A glutamate in a loop lies at the centre of the site on the target, bacterial molybdopterin-guanine dinucleotide biosynthesis protein A. The binder is an antibody Fv, numbered sequentially along each chain.

Target sequence: MHRDVVQVTTVDGFKLHLRFQDGAEGEVDCSSLLSFKGVFAPLKDPAEFAKVRVNPELGTICWPNGADICPDVLYSRVTGAPLPGTH

Starting binder: VH: EVQLVQSGAEVKKPGASVKVSCKASGYTFTTGTTHWVRQAPGQGLEWIGGITISYGRTKYRQKFQGRVTMTADTSTSTVYMELSSLRSEDTAVYYCARLYFYWSGGRWIFIIDVWGQGTLVTVSS VL: DVQVTQSPSSLSASVGDRVTITCRSSQSIDDEDGDGSLSWYLHKPGKAPQLLIYEVSTRASGVPDRFSGSGSGTDFTLTISSLQPEDFATYYCMQQYRRTRTFGQGTKVEIK

Computed backbone of the complex, before any changes:
Amino acid sequence: MHRDVVQVTTVDGFKLHLRFQDGAEGEVDCSSLLSFKGVFAPLKDPAEFAKVRVNPELGTICWPNGADICPDVLYSRVTGAPLPGTH
Amino acid sequence: EVQLVQSGAEVKKPGASVKVSCKASGYTFTTGTTHWVRQAPGQGLEWIGGITISYGRTKYRQKFQGRVTMTADTSTSTVYMELSSLRSEDTAVYYCARLYFYWSGGRWIFIIDVWGQGTLVTVSS
Amino acid sequence: DVQVTQSPSSLSASVGDRVTITCRSSQSIDDEDGDGSLSWYLHKPGKAPQLLIYEVSTRASGVPDRFSGSGSGTDFTLTISSLQPEDFATYYCMQQYRRTRTFGQGTKVEIK
């Protein structure tokens, strides 16, 4: 079963509210999750950070510049579930 | 140049499985998306499903759920579609196609733009 | 499941004719979070399908201006303003709804 993100909204600061295909939902603080380097560097600007959308082909959130976050990482942060498999 | 090159024609008996390959070049395979579409003789195009290499995401048309498996080998930039429990109705030309996506106008745009040459699979007694 | 129906199933036309093909879907592309889309493909025997129009009305790279798409919601149209010899083919609309894709049954355009 894929743990896909199906909804995202910007909350306060660099926080996102996420809802997953299985009904799980909660907030993720991207300032604690991301180092804001490389493709994530432009997202330090709150206006750019707020442009996040779900990309259904990836099953996760994406920003216009192509940055995305592994949906299993997001699910683990929201629910406390351990990351699947080896990585 | 983006290219998709498929494996050759197959002849199978009912109840067997077939595995068609689709070798990609000219784009970043590890973040890519490949869809599969078939056309039976005298019929229209029928979407089977797709695989997005990032995060191992697959989606199959409901009618194929349980009979189709899509996988990828990043070391050879190759996607595979395996269809099991073959019936005569599965006789078709099978195409792989690249889906690409980009951001425009405040939304994601999804396009199936480059297709493989097709692979004829014949299922006969 | 999404149902997509094209009209007509086939037509005969001469070079220079204006050709109109319609596509109707059971599911509006406007009913979702903006992820729905409608595209058109050309398919000739022995060849791979070729993308003509995506996002309802945007021509793919290299597609001549005589091809245009329009529509919204559940009803869409492909128009060929002046049919050329290379345009005799079967045309398909395809609707993307969420992560699934559904082709119409096709419209065969034949030379008169």

All structures and outcomes here come from computation, and none from experiment. Initially, that glutamate, target E57, meets heavy-chain H35, T52, L99 and F110 and light-chain R101. Each design is compared with the parent sequence, meaning the best one so far.

## Design 1

In this binder, light-chain R98L is not predicted to alter binding. The CDR-L3 arginine has no steady target contact, and leucine only grazes target P56. The parent sequence stays.

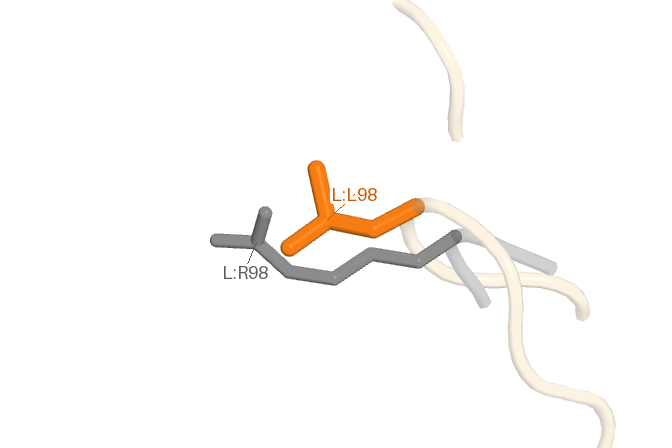
Light-chain R98L is shown with the old side chain gray and the new one orange; target residues, blue elsewhere, are too distant to draw. The close-ups each come from a single predicted structure, whose polar contacts are dashed; the text counts only contacts that most of the models share.

## Design 2

The variant with heavy-chain T52I and light-chain D35Y is predicted to be affinity-enhancing. In CDR-H2, threonine's packing and backbone hydrogen bond with target E57 give way to isoleucine resting against target L58. In CDR-L1, tyrosine lies against target P56, which aspartate hardly reached. Heavy-chain T33 also gains a hydrogen bond to target E57.

Better cover of the loop's nonpolar residues may explain the gain, though neither substitution is isolated. Both are carried forward.

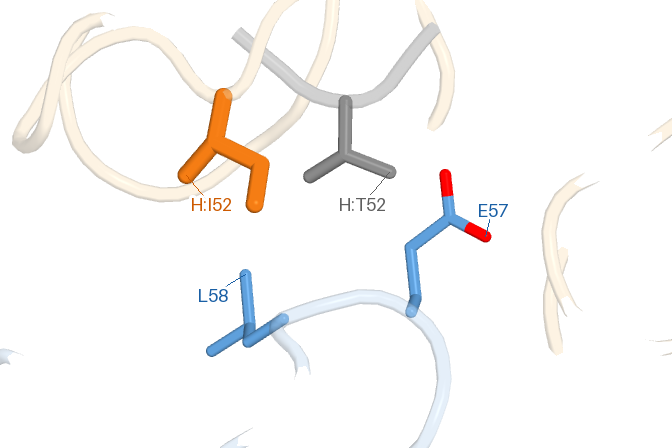
Heavy-chain T52I is shown with target E57 and L58.

## Design 3

Heavy-chain T33V with W103F seems not to matter for predicted binding. Valine in CDR-H1 still touches target E57 but cannot hydrogen-bond to it, while phenylalanine in CDR-H3 keeps tryptophan's contacts with target R53 and P64. The lost bond appears dispensable here. Neither substitution is kept.

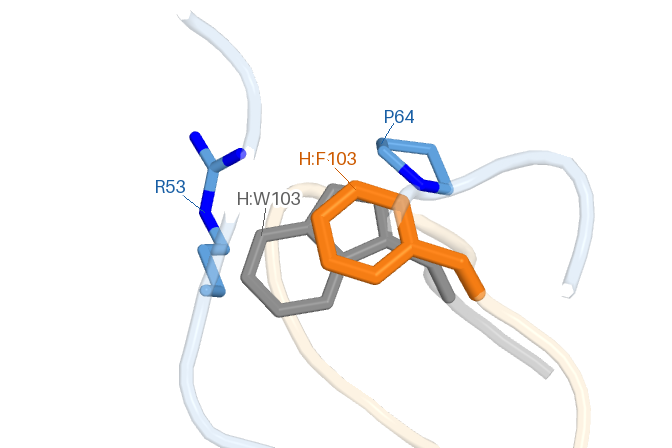
Heavy-chain W103F is shown with target R53 and P64.

## Design 4

When heavy-chain Y55H and F101V are applied, binding is expected to weaken. Histidine in CDR-H2 stays against target C70 and P71 but loses tyrosine's hydrogen bonds to target D68 and the C70 backbone. Valine in CDR-H3 gives up phenylalanine's contact with target L58.

Heavy-chain T33 and H35 also lose their hydrogen bonds to target E57, although heavy-chain S54 gains one to target D68. Shorter reach at either position could be responsible, and the pair is dropped.

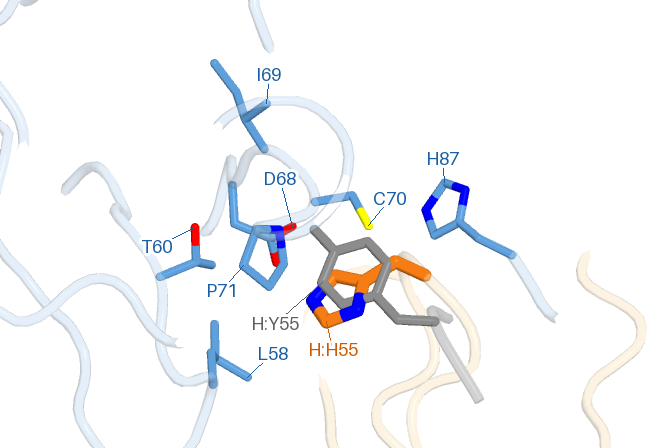
Heavy-chain Y55H is shown with target residues including D68, C70 and P71.

## Design 5

Heavy-chain L99H with light-chain Y35I, compared with the parent sequence, is predicted to reduce affinity. Histidine in CDR-H3 keeps leucine's contact with target E57 and adds a hydrogen bond, but light-chain residues 35 and 99 both lose their packing against target P56.

New salt bridges from light-chain E32 and D33 to target R53 do not rescue the design. The cost may lie in uncovering the proline or crowding the glutamate. The parent sequence stays.

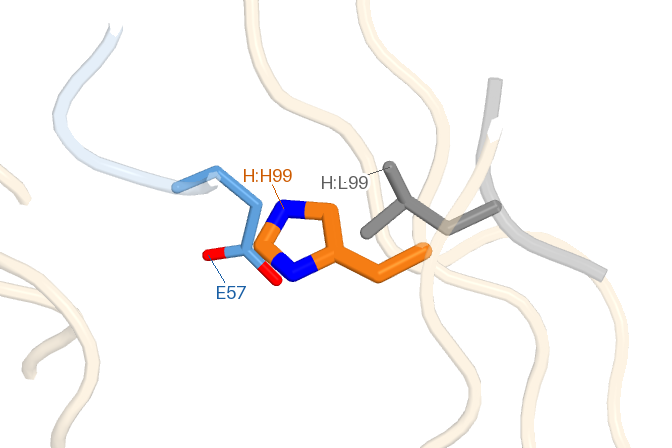
Heavy-chain L99H is shown with target E57.

## Design 6

In this binder, heavy-chain S54K boosts predicted binding. The CDR-H2 serine has no stable partner on the target, whereas lysine forms a salt bridge with target D68. Heavy-chain W108 also gains contact with target W63. A long, positive side chain reaching the carboxylate is the likely explanation, and S54K joins the parent sequence.

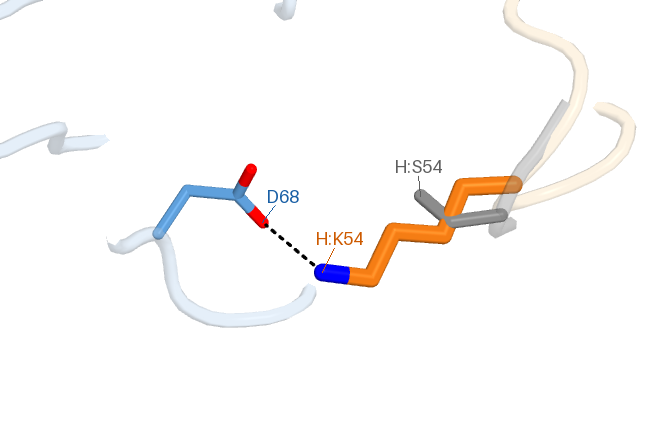
Heavy-chain S54K is shown with target D68.

## Design 7

The variant with heavy-chain L99V and F110N, both in CDR-H3, is modelled as affinity-enhancing. Valine preserves contact with target E57. Phenylalanine lay across target N55, P56 and E57; asparagine still touches the glutamate and hydrogen-bonds to target N55.

Hydrogen bonds also form from the heavy-chain G106 backbone to target R53 and from heavy-chain W108 to the target C62 backbone, and light-chain D33 pairs with target R19. Smaller side chains may let the loop settle better. Both substitutions are kept, with their separate shares unknown.

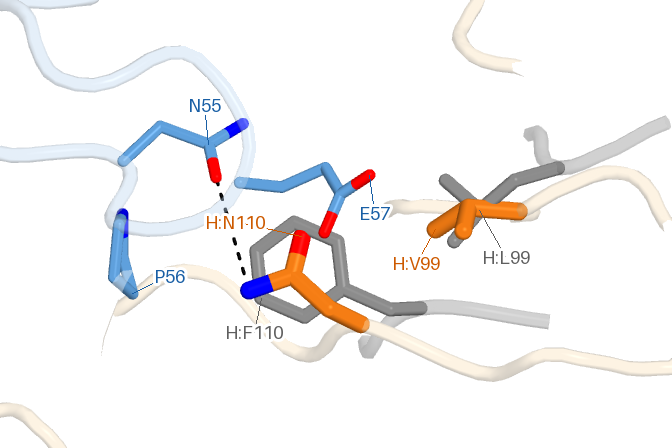
Heavy-chain F110N and L99V are shown with target N55, P56 and E57.

## Design 8

Heavy-chain W103F with light-chain R98L appears to make little difference to computed binding. Phenylalanine again meets target R53 and P64. Light-chain R98 now rests against target V6 and Q21, which leucine only brushes, and the salt bridge to target R19 disappears. These contacts seem to add little, and the pair is not retained.

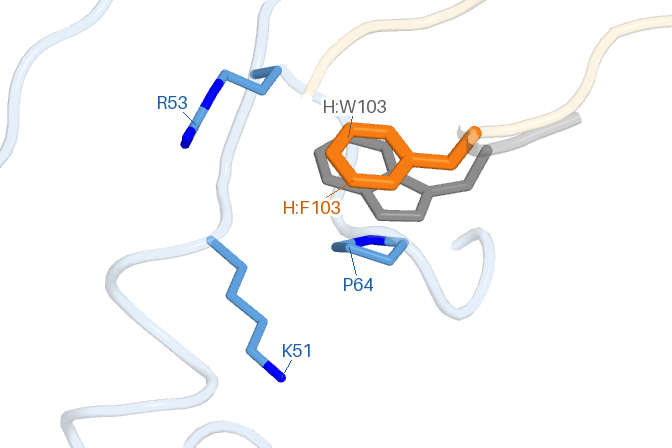
Heavy-chain W103F is shown with target K51, R53 and P64.

## Design 9

With heavy-chain N110V and light-chain Y35A, binding is expected to persist about unchanged. Valine keeps contact with target E57 but loses the hydrogen bond to target N55, and alanine scarcely reaches target P56. Neither that bond nor the tyrosine ring therefore seems essential in this background. The parent sequence stays.

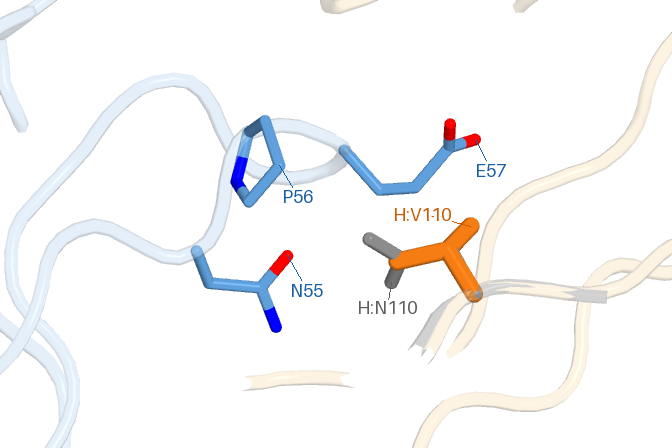
Heavy-chain N110V is shown with target N55, P56 and E57.

## Design 10

Heavy-chain F101Y with light-chain D33F is predicted to preserve the affinity of the parent sequence. Tyrosine lies against target L58 as phenylalanine did. In CDR-L1, the salt bridge to target R19 is exchanged for packing against target V6 and Q7, possibly an even trade. Neither substitution is kept.

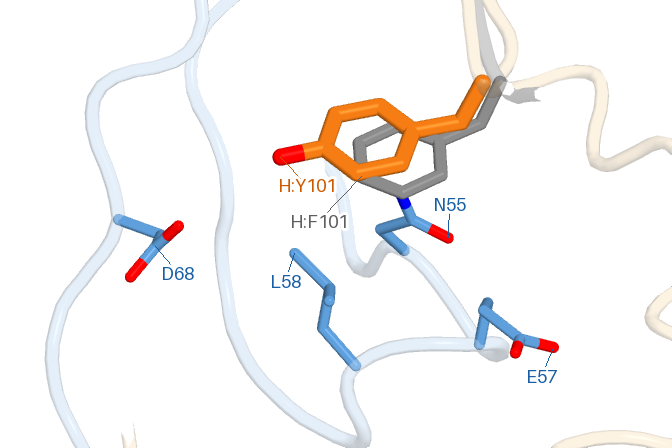
Heavy-chain F101Y is shown with target N55, E57, L58 and D68.

## Design 11

In this binder, heavy-chain W108F leaves predicted binding about the same. Lacking the indole nitrogen, this CDR-H3 residue loses its hydrogen bond to the target C62 backbone. It still meets target N55 and C62, and trades target P64 for R53 and W63. Aromatic packing may suffice here. The parent sequence keeps tryptophan.

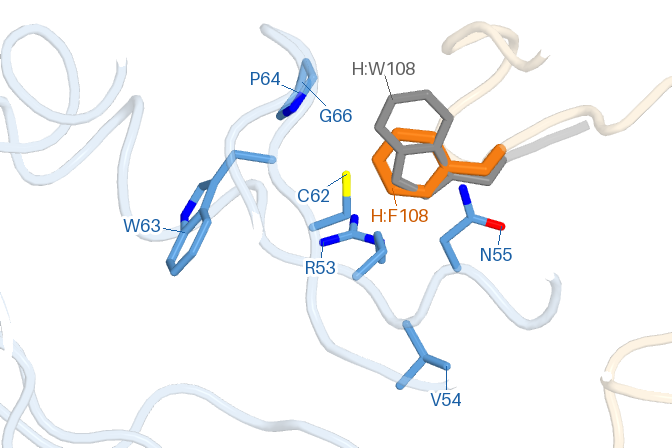
Heavy-chain W108F is shown with target residues including R53, N55, C62, W63 and P64.

## Design 12

The variant with light-chain R98Y and T100S is computed to be affinity-preserving. Tyrosine retains arginine's contact with target V6 but not Q21, and neither threonine nor serine at the nearby CDR-L3 position steadily engages the target. The pair is set aside.

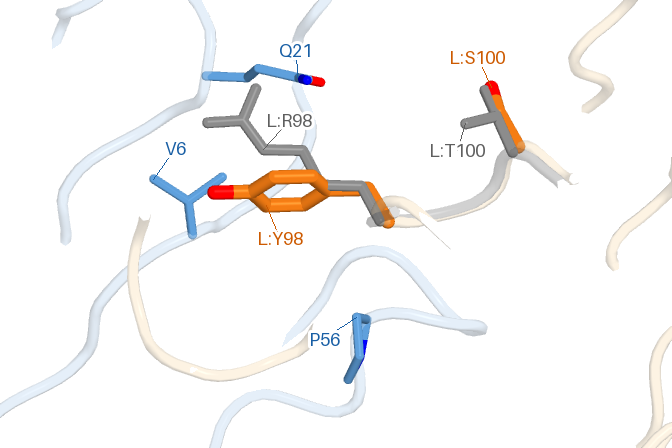
Light-chain R98Y and T100S are shown with target V6, Q21 and P56.

## Design 13

Light-chain G34L seems not to affect modelled binding. The CDR-L1 glycine only skims target P56, and leucine finds no lasting contact for its added bulk. The parent sequence stays.

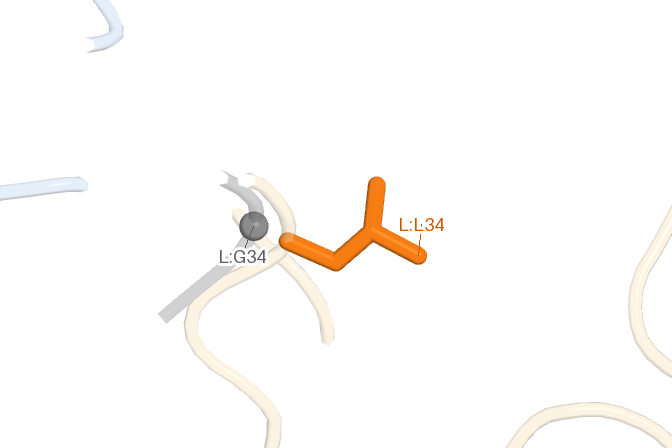
Light-chain G34L is shown, with no target residue near enough to draw.

## Design 14

When heavy-chain W103F is applied alone, binding is expected to hold steady. Both rings lie against target R53 and P64, suggesting that the smaller one covers this patch adequately. The substitution is not adopted.

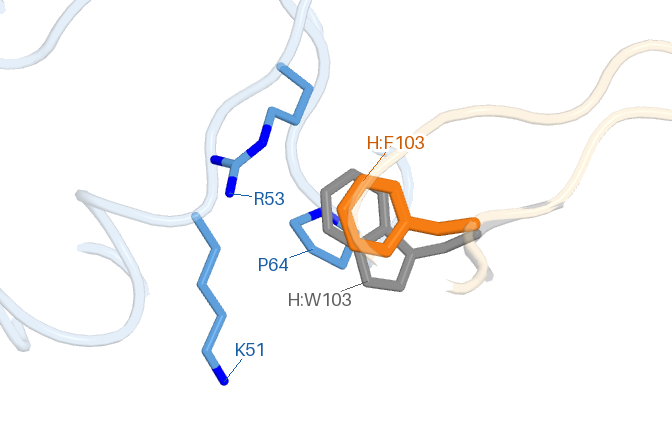
Heavy-chain W103F is shown beside target K51, R53 and P64.

## Design 15

Heavy-chain I52T with light-chain Q96R is predicted to preserve affinity relative to the parent sequence. The restored threonine largely withdraws from target L58, while arginine in CDR-L3 settles against target P56, which glutamine only grazed. The effects may cancel, or both may be small. Neither substitution is kept.

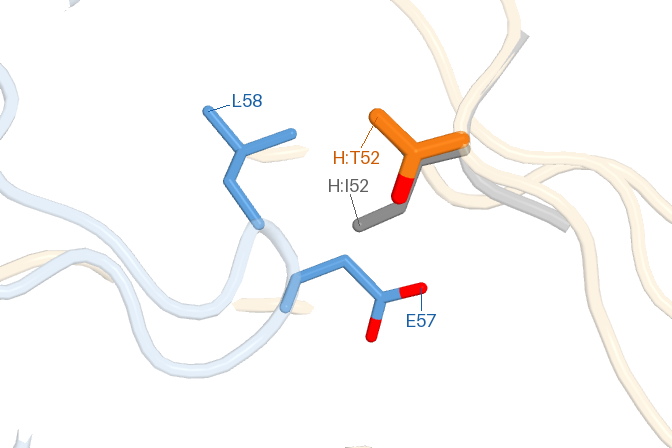
Heavy-chain I52T is shown with target E57 and L58.

## Design 16

In this binder, heavy-chain T33R with W108L sharply reduces predicted binding. Arginine replaces threonine's hydrogen bond to target E57 with a salt bridge. Leucine touches only target N55, losing the packing against target C62 and P64 and the backbone hydrogen bond.

Since phenylalanine is tolerated at heavy-chain 108, losing the ring is a plausible cause, but a bulky arginine could also crowd the glutamate. The pair is dropped.

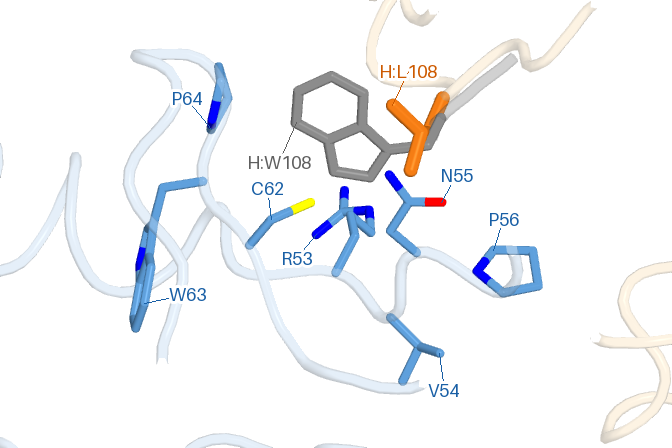
Heavy-chain W108L is shown with target residues including N55, C62 and P64.

## The resulting binder

Design 7 is the best overall, with far better predicted binding than the start and a confidently modelled interface. It carries heavy-chain T52I, S54K, L99V and F110N and light-chain D35Y.

Final sequence: VH: EVQLVQSGAEVKKPGASVKVSCKASGYTFTTGTTHWVRQAPGQGLEWIGGIIIKYGRTKYRQKFQGRVTMTADTSTSTVYMELSSLRSEDTAVYYCARVYFYWSGGRWINIIDVWGQGTLVTVSS VL: DVQVTQSPSSLSASVGDRVTITCRSSQSIDDEDGYGSLSWYLHKPGKAPQLLIYEVSTRASGVPDRFSGSGSGTDFTLTISSLQPEDFATYYCMQQYRRTRTFGQGTKVEIK

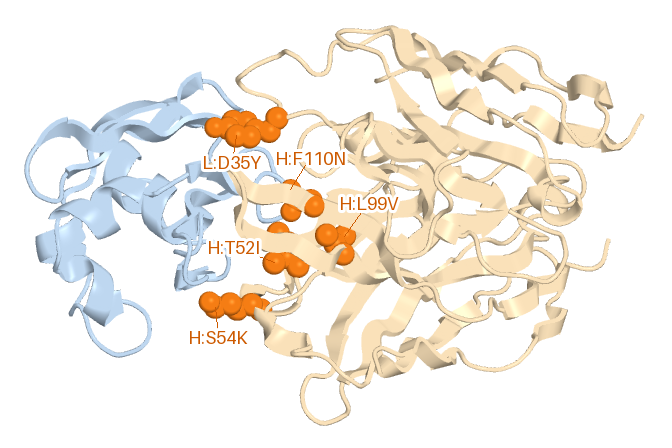
The whole complex is shown with the target pale blue, the binder pale orange and side chains that differ from the start as orange spheres.

The predictions favor positive and hydrogen-bonding partners for the target's acidic residues. Heavy-chain T33 and H35 and light-chain R101 surround target E57, while heavy-chain R57 and light-chain R99 pair with target D4. Heavy-chain K54 and Y55 engage target D68, and this lysine is the only gain traced to a single substitution.

They also favor aromatic rings at heavy-chain 101, against target L58, and at heavy-chain 103 and 108, over target R53, N55, C62 and P64; the exact ring seems flexible. Smaller residues at heavy-chain 99 and 110 help as a pair. So do heavy-chain I52 and light-chain Y35, though neither appears indispensable. Light-chain 34, 98 and 100 tolerate the replacements tried.

The combinations to avoid are heavy-chain Y55H with F101V, heavy-chain L99H with light-chain Y35I, and above all heavy-chain T33R with W108L. Each removes an aromatic contact, and each lowers predicted binding despite gaining a hydrogen bond or salt bridge.